Refining a minibinder against a DUF3368 domain protein

The target is a DUF3368 domain-containing protein from Spirosomataceae, a member of a family named as a domain of unknown function. Its sequence, possibly one domain of a longer protein, is: MPEVLVVSDTSSIILLDKIGEIEILNKCFDKVYTTPIVAREFGISLPVWITVQETRNKIQQEKLNAIMDAGEASVLALASELGECYVLIDDNKARRYAEAVSQKYVGTLGLILRAKRLGVISTVRPLLEKIKKTDFWASESLYELILEEAGE

The binder is a 71-residue minibinder, which began as: SFSLEDFESYSHEQKIAAIVEEYKKNPKSLKRVIVMYKGFGVRDEEDLKEILSALKARGLLTQEQVDSFLQ

In silico complex, binder last:
Amino acid sequence: MPEVLVVSDTSSIILLDKIGEIEILNKCFDKVYTTPIVAREFGISLPVWITVQETRNKIQQEKLNAIMDAGEASVLALASELGECYVLIDDNKARRYAEAVSQKYVGTLGLILRAKRLGVISTVRPLLEKIKKTDFWASESLYELILEEAGE
Amino acid sequence: SFSLEDFESYSHEQKIAAIVEEYKKNPKSLKRVIVMYKGFGVRDEEDLKEILSALKARGLLTQEQVDSFLQ
Repeated sequence: MPEVLVVSDTSSIILLDKIGEIEILNKCFDKVYTTPIVAREFGISLPVWITVQETRNKIQQEKLNAIMDAGEASVLALASELGECYVLIDDNKARRYAEAVSQKYVGTLGLILRAKRLGVISTVRPLLEKIKKTDFWASESLYELILEEAGE
Repeated sequence: SFSLEDFESYSHEQKIAAIVEEYKKNPKSLKRVIVMYKGFGVRDEEDLKEILSALKARGLLTQEQVDSFLQ
């Protein structure tokens, strides 16, 4: 069975930490990666199960940093070196690039649905209520769609 | 049919195809498929216009319906 890998950006790790749910990453994916730039931006110790890995292709990373922030550029550059993986991103510019190069991604709300499907959480509503208290924005129609998908 | 999790993992072309099929099954679902795309695809105005154009190109919307939704 192939391992399911994810490369996580700064904003996603910060969000999960703020709502006390960073362990969802470890439970939903076989391996969780990030980059030294993201680790530095996070500013405190990451869980030991997050592998901090430097990119090999600095030219590609620098090219991406011309059109997106340094954390996202490093994450997408690392993902291109890992083979089959997800990138955890919510930013539209980063998602548009990922789609253009056929890089799979998952967002915060997709991660919550994954956690429900895998039995990591029993209900999504408590997590959605926590997320509403952060600066993460989603319309009420989108929250209702998530609840409908989850059968809640 | 597809889950929202699967939809998010689709390529751009697969996302468009999935939206077209969902709308064919239920033409009253246009607003819902737009919310679905905005949440699990690329969340910007240009992609919304692209989706509506794709539906129109396939004969599933008129230009009047496209214009009405964008208001």

In the starting model, the binder sat against target helices and the loops beside them. From its first helix, L4 packed on the target's L113, L145 and E149, and its backbone hydrogen-bonded to E149. E5 formed salt bridges with R114 and R117, while E8 paired with R95 and packed on Y105 and V106. From the second helix, K15 paired with E99 and hydrogen-bonded to Y105. The third helix supplied R32, which paired with E148, and V35, M36 and F40, which lay over a greasy surface including L109, L142, L145 and I146. The following loop, G41 to D44, ran along N92, R95 and R96, and D47 in the fourth helix paired with R96. Structures and outcomes here all come from computation; no experiment has tested them.

Each round made one or two edits to the baseline, the best design so far.

1. The first round combined L4D and E8K. Binder L4 had packed on the target's L113, L145 and E149, and binder E8 had held R95 in a salt bridge while its side chain hydrogen-bonded to the backbone of G107. The pair was strongly disfavored by the calculation, and the baseline stayed as it was. The model did not settle on a trustworthy placement, so there are no new contacts to read. A likely reason is charge: D4 would put an acid among leucines and near E149, and K8 would bring a positive charge to R95. The two effects cannot be separated.

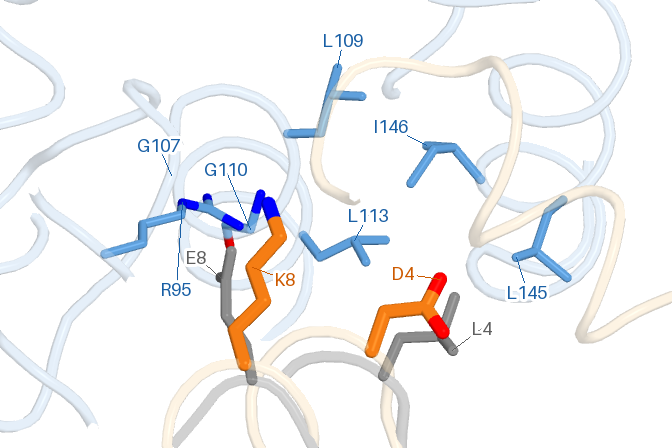
Close-up of L4D and E8K laid onto the earlier design's pose, with target residues R95, G107, L109, G110, L113, L145 and I146; the old side chains are gray, the new ones orange and the target's residues blue. Throughout, dashed lines are the polar contacts of just the one model drawn; a bond that most other predictions lack is treated as absent in the text.

2. Next came D44S, in the loop after the third helix, where binder D44 had formed a salt bridge with the target's R96. The edit was predicted to bind more tightly, by a clear margin, and S44 was carried into the new baseline. S44 made only slight contact with N92 and R96. Elsewhere, the backbone of binder G39 gained a hydrogen bond to R95, while V35 lost its packing on L145. The contacts do not fully explain the gain, though binder D47 was still there to pair with R96, which may have made D44 less necessary.

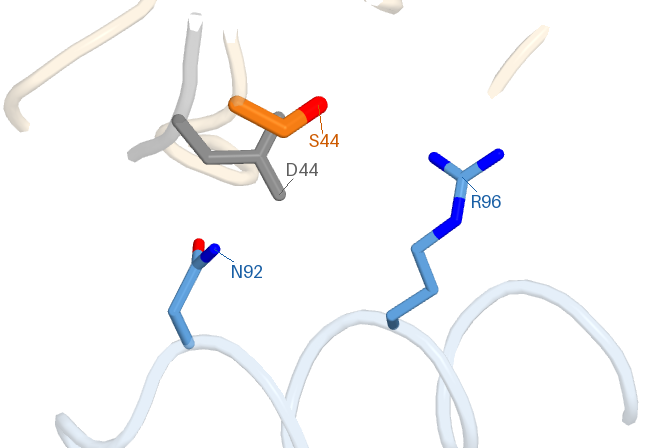
Close-up of D44S with target residues N92 and R96.

3. This round joined M36L to E46K. Binder M36, in the third helix, had packed on the target's L145; E46, in the fourth, had no steady partner. The predicted effect was strongly negative, and the baseline did not change. With no reliable pose for the double variant, its contacts cannot explain the result. Leucine is as greasy as methionine but differently shaped, and E46K reverses a charge, so either edit could have contributed.

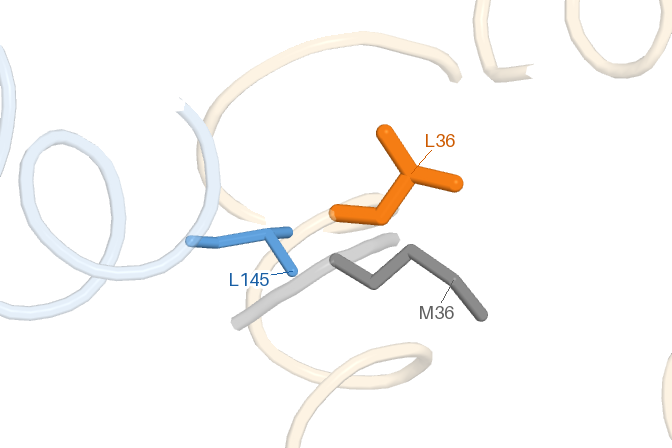
Close-up of M36L with target residue L145.

4. K24P and K31R were tried together, in the second and third helices. Neither lysine had a steady contact with the target. The calculation disfavored the pair by a wide margin, so neither edit was kept. P24 still touched nothing, R31 brushed L145 and E148, and the whole binder shifted. Binder E5 lost its salt bridge with R114, L4 came away from L113, and E8 moved close to the like-charged D90. Proline tends to disrupt helices, which may have contributed, but this round alone cannot divide the blame.

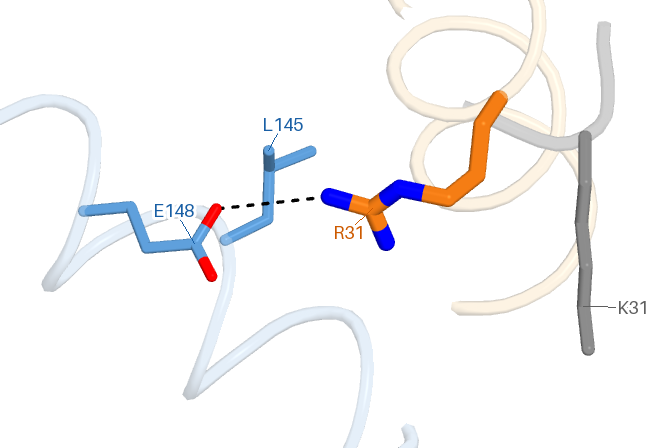
Close-up of K31R with target residues L145 and E148.

5. E46K returned, this time alone. Binder E46 still had no steady contact in the baseline. The edit was predicted to bind more weakly, though the drop was smaller than in the rounds just before, and E46 was retained. K46 now sat close to the target's R96, and M36 lost its packing on L145. Two positive charges near each other probably account for at least part of the penalty.

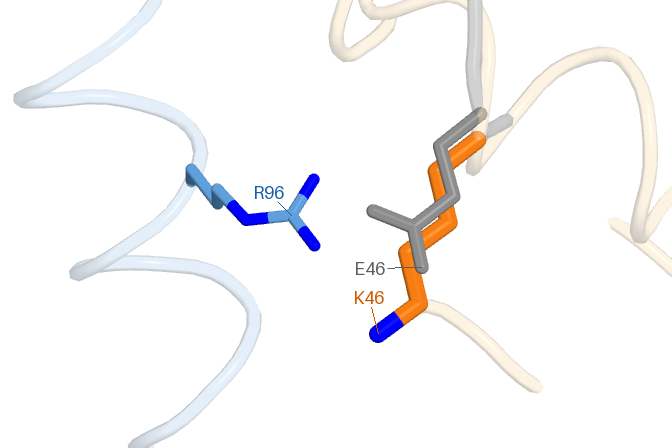
Close-up of E46K with target residue R96.

6. K31R was also tested by itself. The lysine had no steady target contact, and the edit keeps its positive charge while changing its shape. Even so, the predicted effect was strongly negative, and K31 remained in the baseline. R31 made no steady contact either. Nearby, binder R32 gained a salt bridge with E149, S9 packed on K104, and R43 moved out of its unfavorable closeness to R95. Those changes look helpful if anything, so the contacts leave the result unexplained.

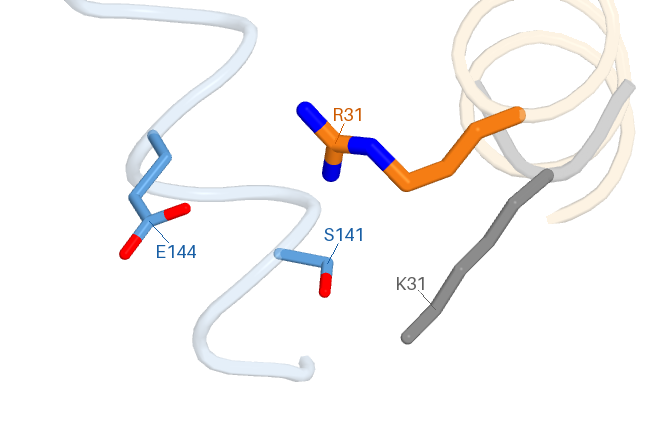
Close-up of K31R with target residues S141 and E144.

7. S3K changed a residue just ahead of the first helix, where binder S3 had only grazed the target's E149. It was heavily disfavored by the calculation, and S3 stayed. K3 packed on R117 rather than pairing with E149. Binder E5 lost its salt bridge with R114 and came near the like-charged E149, though it gained packing on G110 and L113, and the backbone of G41 lost its hydrogen bond to R95. Placing a lysine against an arginine is a plausible source of trouble.

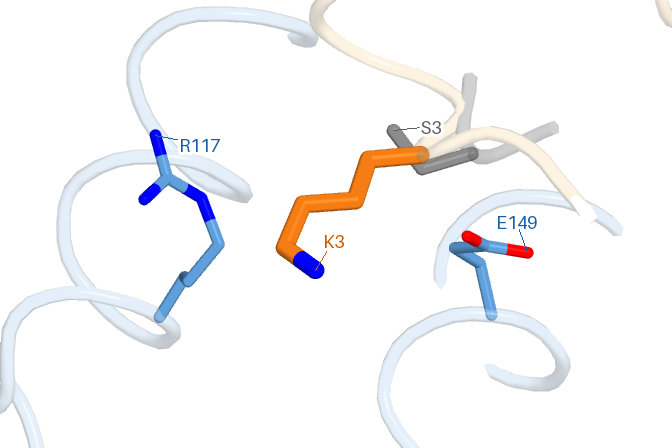
Close-up of S3K with target residues R117 and E149.

8. E5Y replaced a first-helix acid that had packed on the target's R114 and formed salt bridges with both R114 and R117. The variant was predicted to bind much more weakly, leaving the baseline with E5. Y5 packed on L113, R117 and E149, and neighboring binder D6 picked up a salt bridge with R117. The new packing apparently did not make up for the charge lost beside two arginines.

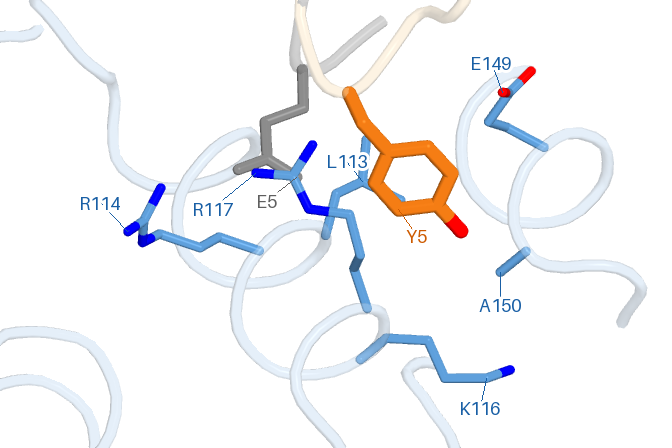
Close-up of E5Y with target residues L113, R114, K116, R117, E149 and A150.

9. L4I and K15E were made together. Binder L4 had packed on L113, L145 and E149; K15, in the second helix, had paired with the target's E99 and hydrogen-bonded to Y105. The outcome was strongly negative in the calculation, and both original residues stayed. The model again gave no dependable pose. E15 would set one acid against another at E99, a likely problem, but the part played by L4I remains unknown.

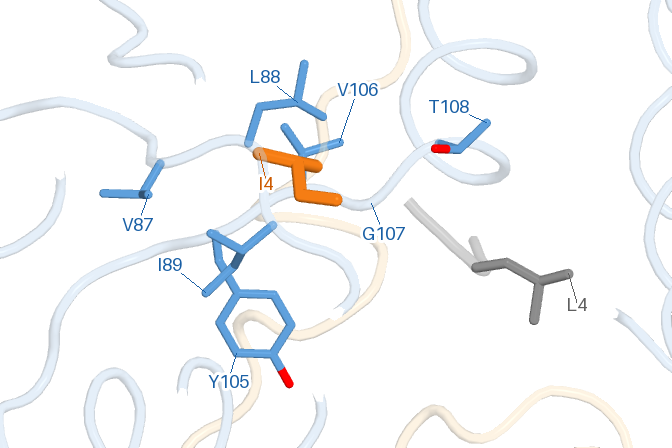
Close-up of L4I laid onto the earlier design's pose, with target residues V87, L88, I89, Y105, V106, G107 and T108.

10. This round paired S9D with F40M. Binder S9 had lightly touched the target's Y86 and K104, while F40, in the third helix, had packed on L109, L113, L142 and I146. Together they were disfavored by a large margin, and the baseline held. No contacts could be read with confidence. Methionine is greasy but lacks phenylalanine's aromatic ring, so poorer filling of the leucine-rich surface is one possible cause; S9D was not tested separately.

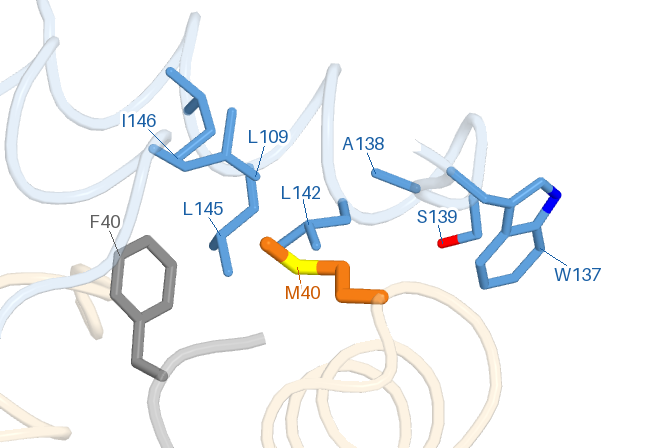
Close-up of F40M laid onto the earlier design's pose, with target residues L109, W137, A138, S139, L142, L145 and I146.

11. G41A added a single methyl group in the loop after the third helix. Binder G41 had used its backbone to hydrogen-bond to the target's R95. Small as it was, the edit was predicted to be strongly harmful, and G41 was kept. The pose was too uncertain to show what A41 did. The added bulk, or the loss of glycine's flexibility, may have disturbed this stretch of loop.

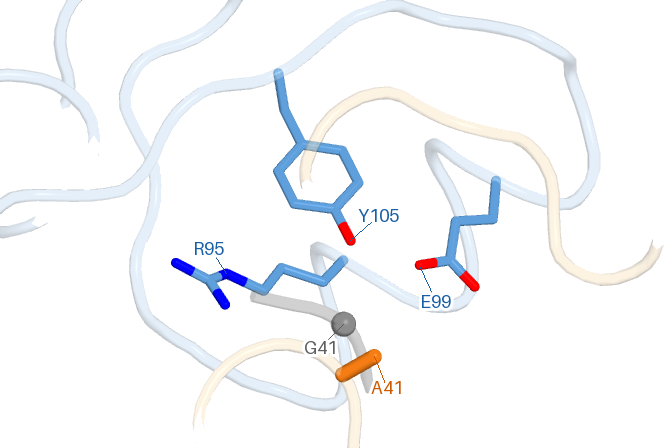
Close-up of G41A with target residues R95, E99 and Y105.

12. V42T and R43D changed the next two loop residues. Binder V42 had packed on the target's R95, R96 and E99. R43 had hydrogen-bonded to the backbone of D90 and, through its own backbone, to N92, but its positive charge lay close to R95. The pair was favored by the calculation, clearly though not dramatically, and T42 and D43 joined the baseline. T42 kept its packing on R95 and R96, and D43 kept the backbone hydrogen bond to N92. Elsewhere, binder H12 gained a hydrogen bond to E99 and E46 a salt bridge with R96. Removing a positive charge from beside R95 probably helped, although the edits were not separated.

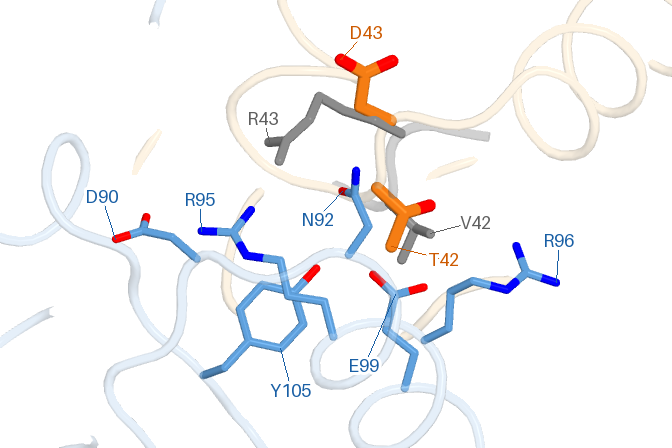
Close-up of V42T and R43D with target residues D90, N92, R95, R96, E99 and Y105.

13. K31R came back alongside D43R, which restored the starting arginine at position 43. In the baseline, binder K31 only grazed the target's S141, and the backbone of D43 hydrogen-bonded to N92. The prediction turned sharply against the pair, so K31 and D43 stayed. The binder shifted: R43 packed on N92 and again lay near R95, L4 lost its packing on L145 and E149, and H12 lost its bond to E99. R32 gained a salt bridge with E149, and V35 packed on L145. Renewed repulsion at R95 may have contributed, alongside whatever K31R did.

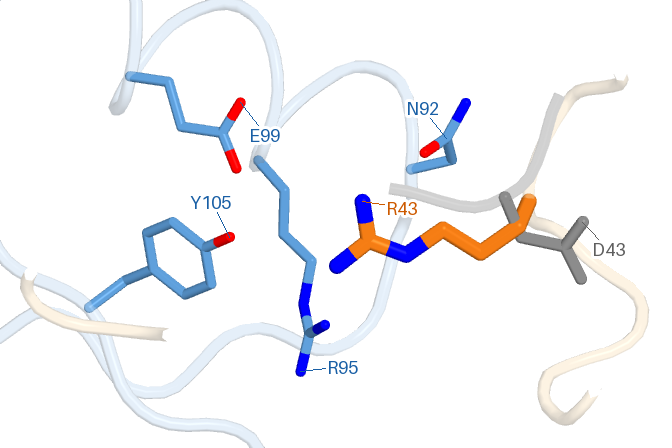
Close-up of D43R with target residues N92, R95, E99 and Y105.

14. D43R was then made alone, again replacing a residue whose backbone bonded to the target's N92. On its own it was still predicted to bind far more weakly, and D43 remained. R43 hydrogen-bonded to and packed on N92, but its charge was once more close to R95. L4 swapped its packing on L145 and E149 for L109 and I146, and the H12 bond to E99 disappeared. The likeliest reason is the positive charge returning to an arginine-lined surface.

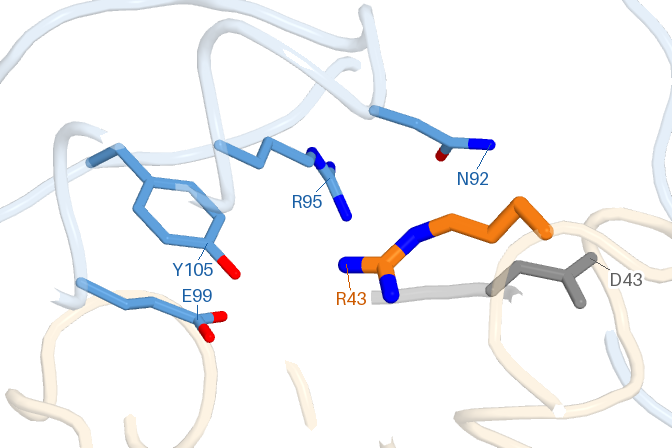
Close-up of D43R with target residues N92, R95, E99 and Y105.

15. D43R was next combined with S44D, bringing back both starting residues at these positions. Binder D43 had its backbone bond to N92, and S44 only brushed the target's R96. This pair too was strongly disfavored, and the baseline was unchanged. R43 barely met N92, and D44 made only light contact with N92 and R96, without recovering a salt bridge. L4 again left L145 and E149. The nearby acid evidently did not rescue R43, but S44D's own share cannot be judged.

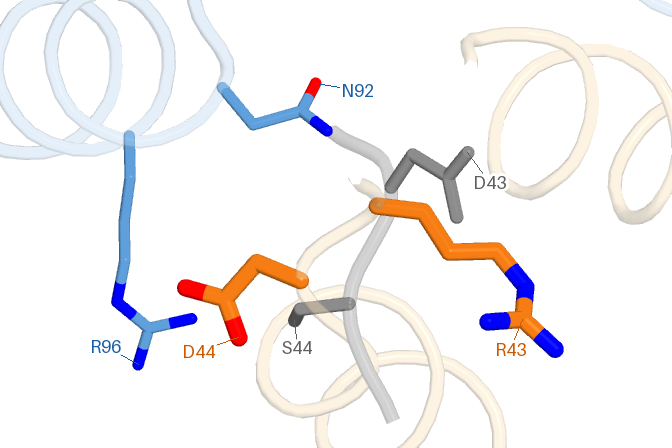
Close-up of D43R and S44D with target residues N92 and R96.

16. The last round joined V35A to T42V, the latter restoring the starting valine. Binder V35 had packed on the target's S141 and L142, and T42 on R95 and R96. The predicted effect was positive, by a clear margin, and both edits were adopted. A35 kept only the packing on S141, while V42 packed on N92 as well as R95 and R96. The H12 bond to E99 and the E46 salt bridge with R96 were both lost. Valine's greasier side chain may suit this packing, but the listed contacts do not show why the pair as a whole did better.

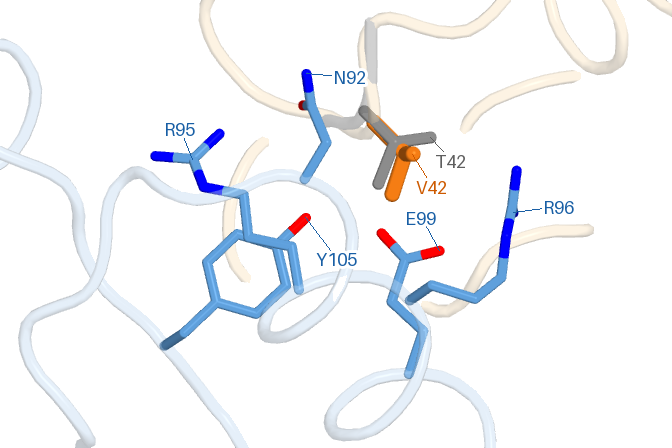
Close-up of T42V with target residues N92, R95, R96, E99 and Y105.

The best design overall was the one from this last round. It differs from the start by V35A, R43D and D44S, and is predicted to bind much more tightly than the starting design. Its sequence is: SFSLEDFESYSHEQKIAAIVEEYKKNPKSLKRVIAMYKGFGVDSEEDLKEILSALKARGLLTQEQVDSFLQ

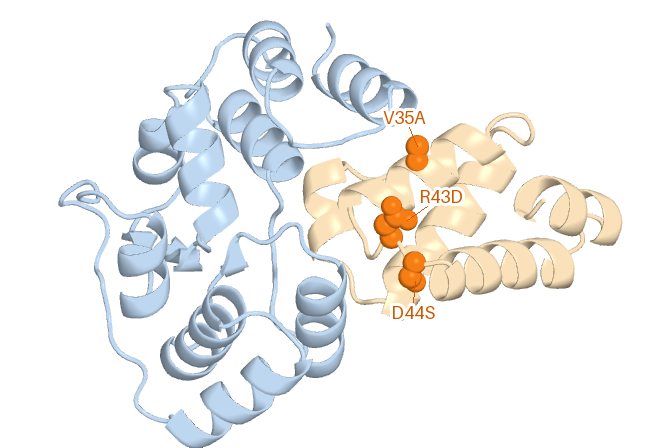
The whole final complex, with the target pale blue, the binder pale orange, and the side chains that differ from the start shown as orange spheres.

What this target wants from a binder

The predictions favor a greasy center framed by well-matched charges. In the final model, binder L4, M36 and F40 cover the target's L109, L113, L142, L145 and I146. These positions call for sizeable nonpolar side chains; every replacement tried there did badly, but always beside a second edit. Position 35 seems to tolerate a small alanine, though that too was tested only in a pair.

Around this center, acids suit the target's arginines: E5 faces R114 and R117, E8 faces R95, and D47 faces R96. Basic residues suit its acids, with K15 at E99 and R32 at E148. Losing the acid at position 5 was costly by itself; the charge reversals at 8 and 15 were tested only in pairs.

The loop along N92, R95 and R96 is sensitive. The calculation favors keeping G41, avoiding arginine at 43, and placing serine rather than aspartate at 44, at least in the starting context. Valine and threonine both appeared at 42 in improved designs, so the preference there is unsettled. New positive charges near the target's arginines are best avoided, as S3K, E46K and D43R each suggest on their own. Finally, K31 is best left alone: arginine there fared badly every time, for reasons the contacts do not reveal.